Fitting a nanobody to a BrnT family toxin

How do you cover a protein surface where greasy and charged side chains sit next to each other? This site on a bacterial BrnT family toxin mixes valine and isoleucine with aspartate and arginine. Burying hydrocarbon is generally favorable, but stripping water from a charge is costly unless a partner takes its place.

A script changes the nanobody step by step, always working from the best design so far, the incumbent. All structures and binding outcomes here are computed, and none has been measured.

Target sequence: MAASFDWNPDKNRQLAEERGVTFERVVSSIERGGIVDVLEHPDQERCPGQMIYVVDIGQYLHLVPFVTTPDGTRFLKTIIPSRKAMRDYRRRP

Starting nanobody: EVQLVESGGGLVQAGGSLRLSCVASGITIKNAVMAWYRQPPGNERDWVATIDPVGTIYADSVKGRFTVSRDNAKNTLYLQMNSLEPEDTATYYCWDNRRGIWGQGTLVTVSS

Folding the sequences together gives this model.
Amino acid sequence: MAASFDWNPDKNRQLAEERGVTFERVVSSIERGGIVDVLEHPDQERCPGQMIYVVDIGQYLHLVPFVTTPDGTRFLKTIIPSRKAMRDYRRRP
Amino acid sequence: EVQLVESGGGLVQAGGSLRLSCVASGITIKNAVMAWYRQPPGNERDWVATIDPVGTIYADSVKGRFTVSRDNAKNTLYLQMNSLEPEDTATYYCWDNRRGIWGQGTLVTVSS
Repeated sequence: MAASFDWNPDKNRQLAEERGVTFERVVSSIERGGIVDVLEHPDQERCPGQMIYVVDIGQYLHLVPFVTTPDGTRFLKTIIPSRKAMRDYRRRP
Repeated sequence: EVQLVESGGGLVQAGGSLRLSCVASGITIKNAVMAWYRQPPGNERDWVATIDPVGTIYADSVKGRFTVSRDNAKNTLYLQMNSLEPEDTATYYCWDNRRGIWGQGTLVTVSS
């Protein structure tokens, strides 16, 4: 089954305006093999089931927190460029 | 020492099926982000599929024909390839993203 993605459209517009990045670009990268890692959210008690994609967008790594809805859709919450991820994931395919 | 060893490649007729294995040692694959890549003769490595704790994402060229799975008890990642085409001819590699390591590869040749 193909992965399904969804997001808040208002957040997407905000990210486009403020950071020049969109969830469509995240999905495009994921569907071309751009996932570098998947992390658990550090606070699973407050954010049960929340995971974080480490995604390559434009040769820079971003953290993309998401939850999986009961139907298997990955609901993307935001897009955060990460200098730490750039250091942590030096070796890439 | 971390090692990935692919096996199961061989010669197969177009339309056929083959299952590749990638046995991991020195790491536990259970929640790892792992991928299959392939390198056609004389070309660069192309991404095939990525498995993570949530599910699997496939390249468009293999969707519906290839399936990735893992057997945690055997610490082994699989690539089930169905409806093979001559264009699937390549050396297939598994990749562990956190350690940044490749296996040695296993050759798949699909004849018409």

Numbering runs sequentially along each chain, without an antibody scheme. In the starting model, the binder's CDR loops gather around target Val36, Asp37 and Val38, while its framework meets the target near Arg32 and at Pro93.

Step 1. The change p.Asn97Met replaces a CDR3 asparagine that rests on target Val36 and hydrogen-bonds to its backbone. Set against the incumbent, the variant is predicted to be a much weaker binder. No reliable binding arrangement emerges, possibly because methionine is too long for the space.

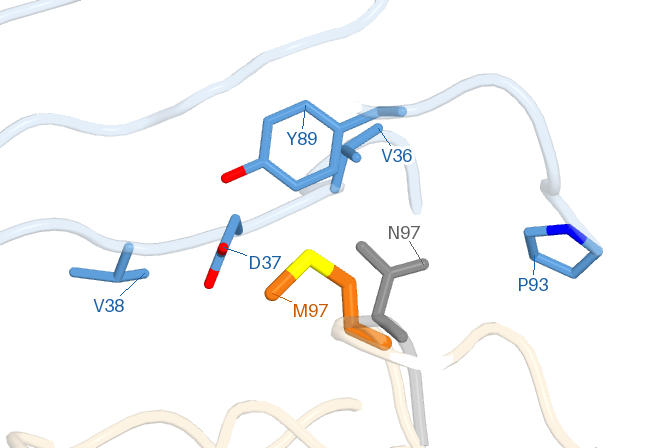
The change p.Asn97Met laid onto the earlier pose, with the old side chain gray, the new one orange, and target residues including Val36 and Asp37 blue. These views use one predicted model apiece and draw its polar contacts as dashes; the discussion ignores those that don't recur across predictions.

Step 2. In CDR1, p.Ala32Leu enlarges a residue with no steady target contact. Predicted affinity is improved, and the change is kept. Leucine makes no steady contact either, but neighboring binder Val33 now reaches target Ile35, which suggests an indirect effect on loop shape.

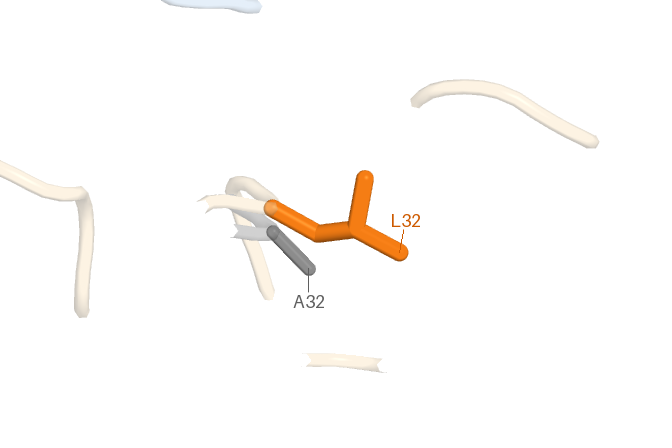
The change p.Ala32Leu, with no target residue near enough to draw.

Step 3. The change p.Trp95Glu swaps out a CDR3 ring lying against target Arg91, Arg92 and Pro93. It severely compromises computed affinity. Glutamate finds no lasting partner, binder Tyr37 loses target Pro93, and binder Asn97 loses target Val36. Despite its arginines, this patch seems to prefer a broad ring to an opposite charge.

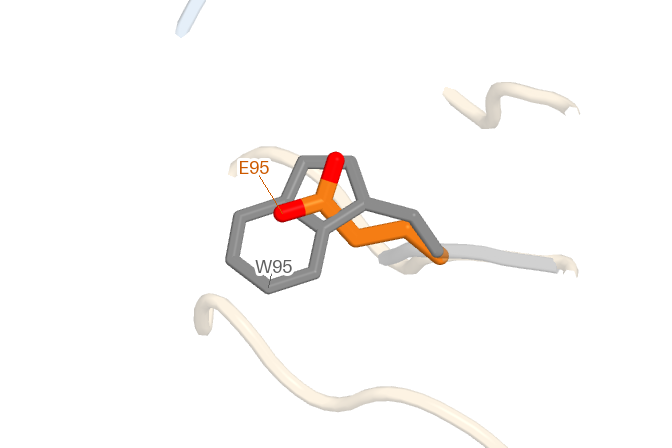
The change p.Trp95Glu, with the old binder laid onto the new pose and no target residue in drawing range.

Step 4. With p.Arg99Pro, proline replaces a CDR3 arginine that only grazes target Arg91. Relative to the incumbent, modelled affinity decreases. Proline grazes the same residue. Binder Asn97 gains a hydrogen bond to target Asp37 but stops resting on Val36, and binder Val54 loses target Arg74. The rigid ring may bend the loop unfavorably.

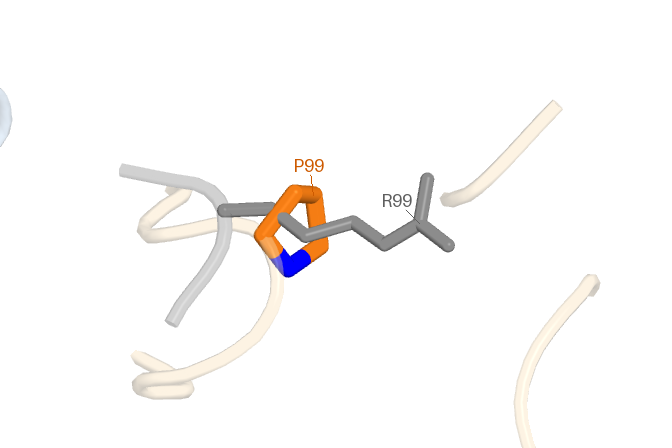
The change p.Arg99Pro, with no target residue close enough to show.

Step 5. The change p.Arg99Tyr puts an aromatic ring at that same position, on the fringe of target Arg91. It yields a binder expected to grip far less firmly. The model cannot place it with confidence, a result that arginine's faint contact does not explain.

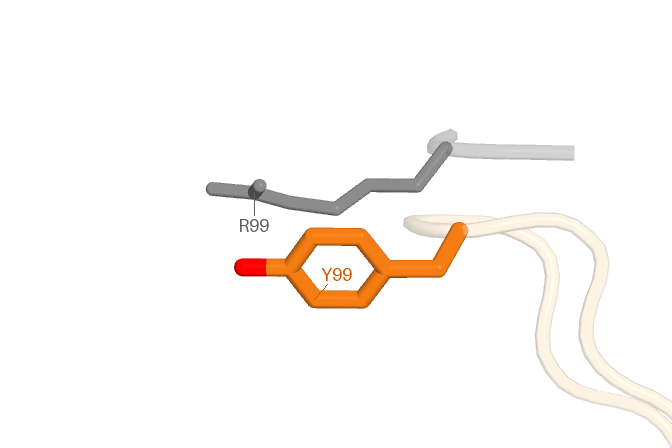
The change p.Arg99Tyr, with the target out of drawing range.

Step 6. In CDR3, p.Gly100Leu adds a side chain where glycine just brushes target Arg91. The variant is a weaker predicted binder than the incumbent. The pose shifts: leucine meets target Arg90, binder Asn97 hydrogen-bonds to that arginine, and binder Ile57 reaches target Glu31. Binder Val33, Tyr37 and Trp95 lose target Val38, Pro93 and Arg92, respectively, which probably outweighs the gains.

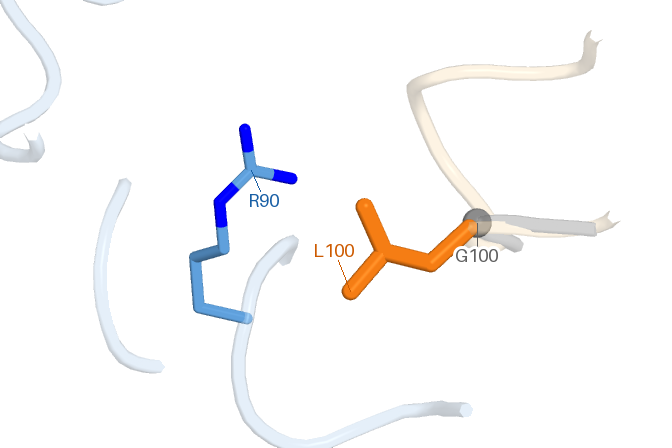
The change p.Gly100Leu beside target Arg90, with the old binder laid onto the new pose.

Step 7. The changes p.Arg98Tyr and p.Gly100Asp arrive together in CDR3, where the arginine forms a salt bridge with target Asp37 and the glycine skims target Arg91. Predicted affinity is badly compromised. No dependable complex results. Losing the charge pair is a plausible cause, but this step cannot separate the two changes.

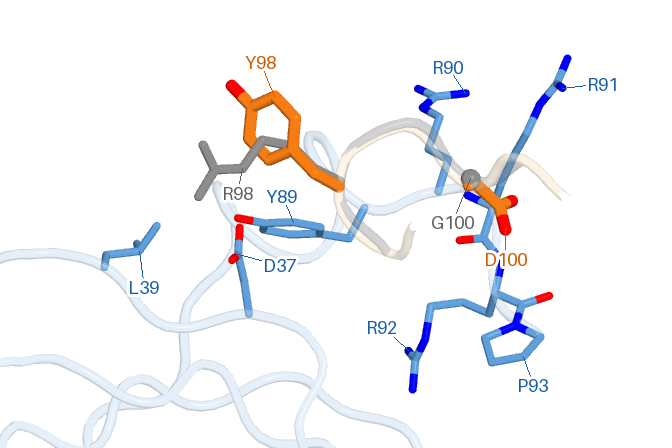
The changes p.Arg98Tyr and p.Gly100Asp laid onto the earlier pose, with target Asp37, Leu39 and Tyr89 through Pro93.

Step 8. The single change p.Arg98Leu replaces that same partner of target Asp37. It sharply reduces computed affinity. The binder again has no convincing placement, suggesting that hydrocarbon cannot stand in for a positive charge here.

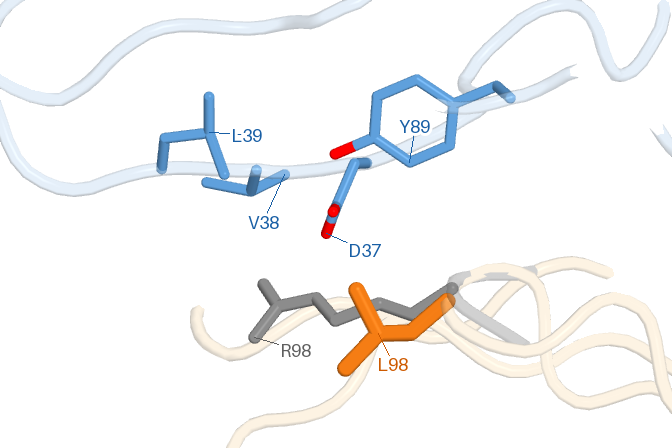
The change p.Arg98Leu laid onto the earlier pose, with target Asp37, Val38, Leu39 and Tyr89.

Step 9. The change p.Asn97Phe revisits the CDR3 asparagine, which now hydrogen-bonds to the backbone of target Ile35 and Val36 while touching Val36. Modelled affinity falls steeply from the incumbent's. There is no trustworthy pose to inspect, but as with methionine, excess bulk is a likely problem.

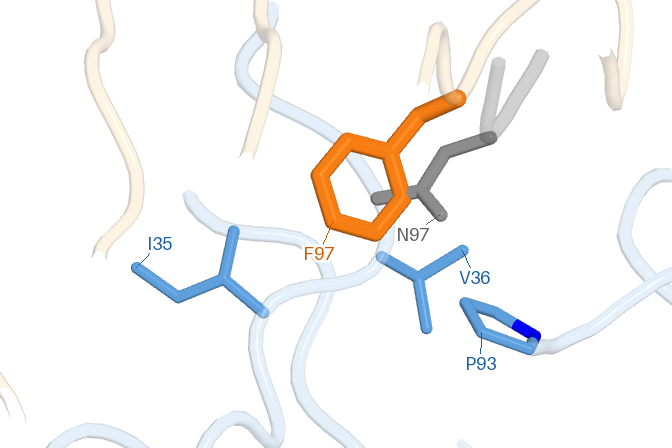
The change p.Asn97Phe with target Ile35, Val36 and Pro93.

Step 10. With p.Asn97Pro, proline replaces the same hydrogen-bonding partner of target Ile35 and Val36. This yields a binder predicted to grip more firmly, and it becomes the incumbent. Proline sits against target Val36 without those bonds, and binder Arg98 gains contact with target Tyr89. A compact ring may fit where larger groups cannot, while also steadying the loop.

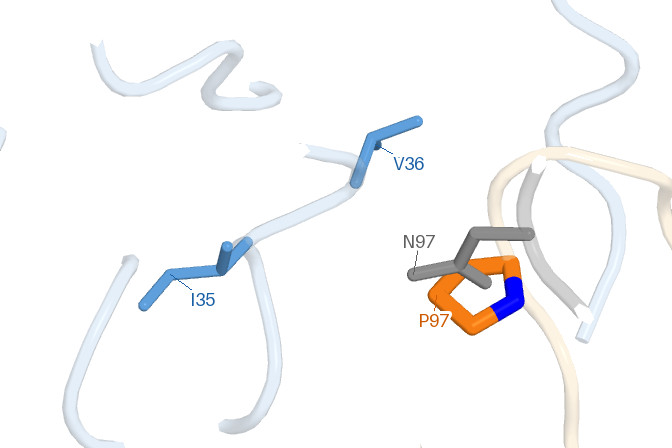
The change p.Asn97Pro with target Ile35 and Val36.

Step 11. The changes p.Ile29Leu and p.Ile57Tyr alter a CDR1 residue with no steady target contact and a CDR2 residue touching target Ile30 and Glu31. The variant is a stronger predicted binder, and both carry forward. Binder Leu29 still lacks a steady contact, whereas Tyr57 lies against target Ile30 and Ile35 and hydrogen-bonds to target Tyr53 and Arg74. A ring with a polar tip plausibly suits this mixed patch, though neither change is tested alone.

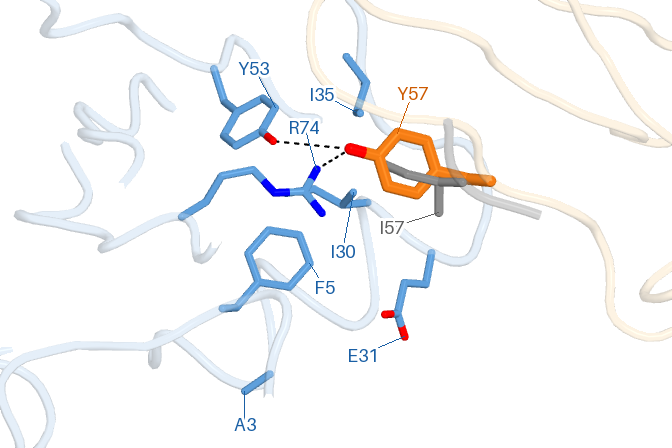
The change p.Ile57Tyr among target residues including Ile30, Ile35, Tyr53 and Arg74.

Step 12. In CDR2, p.Asp52Ile puts a hydrophobic side chain where aspartate touches target Val38. Computed affinity is heavily compromised. No credible pose is found, and the old contact does not explain why. Aspartate may support the loop or complement nearby polar groups.

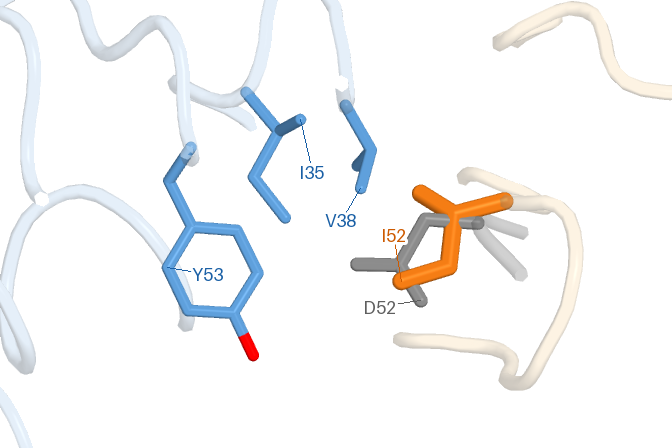
The change p.Asp52Ile with target Ile35, Val38 and Tyr53.

Step 13. The change p.Val54Trp enlarges a CDR2 residue resting on target Arg74. It boosts predicted affinity and is retained. Tryptophan spans target Val38, Met51, Tyr53, Phe66 and Arg74, probably covering a largely hydrophobic patch more fully than valine can. Binder Asp52 trades target Val38 for Ile35 and Tyr53, taking over from binder Tyr57 as a hydrogen-bond partner of target Tyr53. Binder Trp47 loses target Glu31.

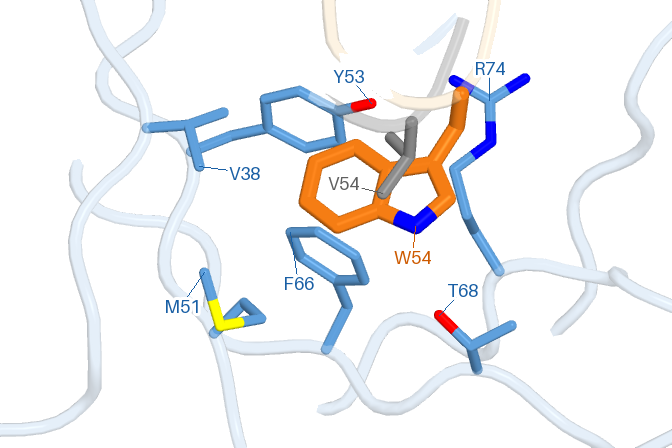
The change p.Val54Trp with target Val38, Met51, Tyr53, Phe66, Thr68 and Arg74.

Step 14. The change p.Tyr58Pro replaces a CDR2 tyrosine in glancing contact with target Glu31. Modelled affinity is roughly maintained, and the incumbent stays. Proline's contact is equally marginal, so this side chain probably contributes little.

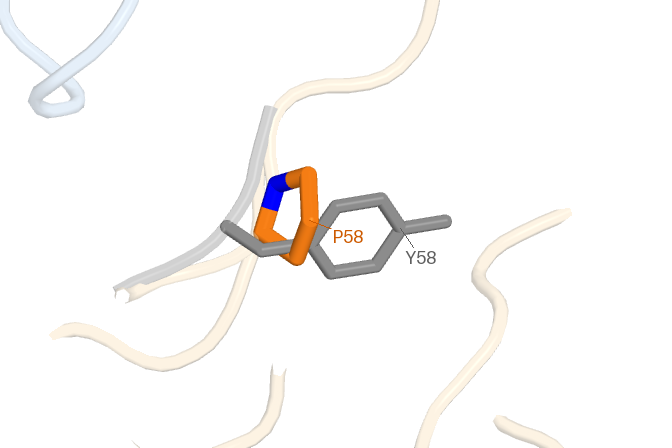
The change p.Tyr58Pro, with no target residue near enough to appear.

Step 15. With p.Tyr57Ser, serine replaces the CDR2 ring that touches target Ile30, Glu31 and Ile35 and hydrogen-bonds to Arg74. The resulting binder is expected to grip far less firmly. Serine scarcely reaches target Ile30. Although binder Val33 gains target Val36, binder Asp52 loses target Ile35 and a salt bridge to Arg74, and binder Trp95 loses target Arg91. A hydroxyl apparently cannot do the job without the ring's reach and surface.

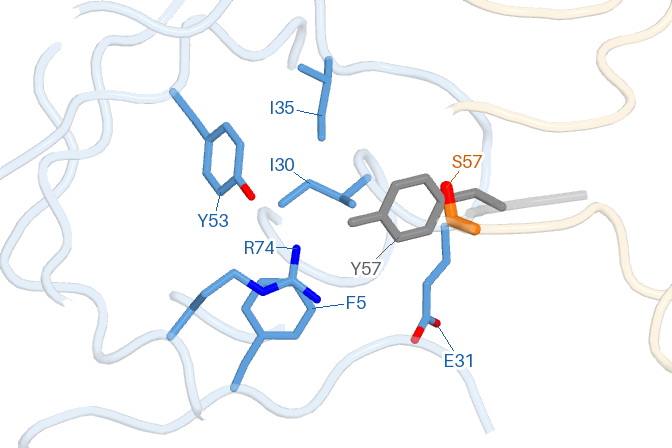
The change p.Tyr57Ser among target residues including Ile30, Glu31, Ile35 and Arg74.

Step 16. The change p.Tyr57Gly removes that same side chain from beside target Ile30, Glu31, Ile35 and Arg74. Against the incumbent, the variant is a much weaker predicted binder. Its placement is uncertain, consistent with the ring helping to seat CDR2.

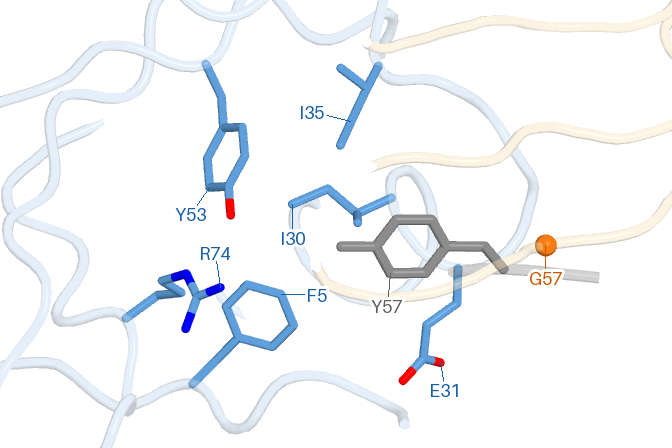
The change p.Tyr57Gly with target Phe5, Ile30, Glu31, Ile35, Tyr53 and Arg74.

The overall best is the design from step 13, carrying p.Ile29Leu, p.Ala32Leu, p.Val54Trp, p.Ile57Tyr and p.Asn97Pro. Its interface is modelled with confidence, and it is predicted to bind far better than the start.

Final nanobody: EVQLVESGGGLVQAGGSLRLSCVASGITLKNLVMAWYRQPPGNERDWVATIDPWGTYYADSVKGRFTVSRDNAKNTLYLQMNSLEPEDTATYYCWDPRRGIWGQGTLVTVSS

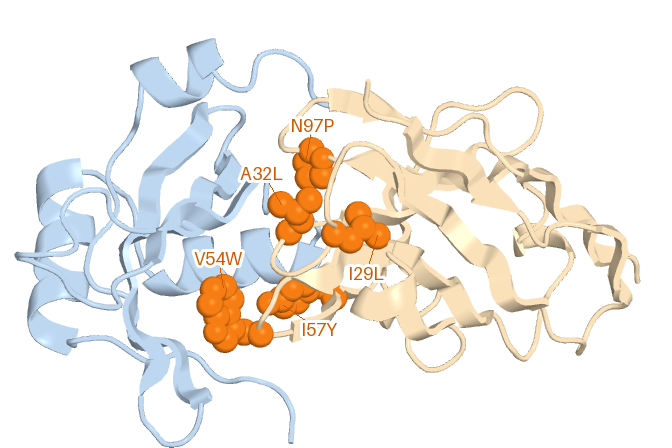
The whole final complex, with the target pale blue, the binder pale orange, and side chains that differ from the start as orange spheres.

For this target, the predictions favor broad aromatic contacts alongside matched charges. In binder CDR2, that means Trp54 on the patch around target Met51 and Phe66, Tyr57 against target Ile30 and Ile35, and Asp52 paired with target Arg74. In binder CDR3, it means Trp95 along target Arg91 to Pro93, compact Pro97 at target Val36, and Arg98 paired with target Asp37. Binder Val33, Tyr37, Trp47 and Trp102 complete the interface but are never varied, and Leu32 seems to help indirectly.

On the binder, the predictions disfavor bulk at 97, tiny side chains at 57, an acid at 95, and loss of the charges at 52 or 98. They also favor keeping Arg99 and Gly100, where every replacement tried fares worse even though the originals hardly meet the target.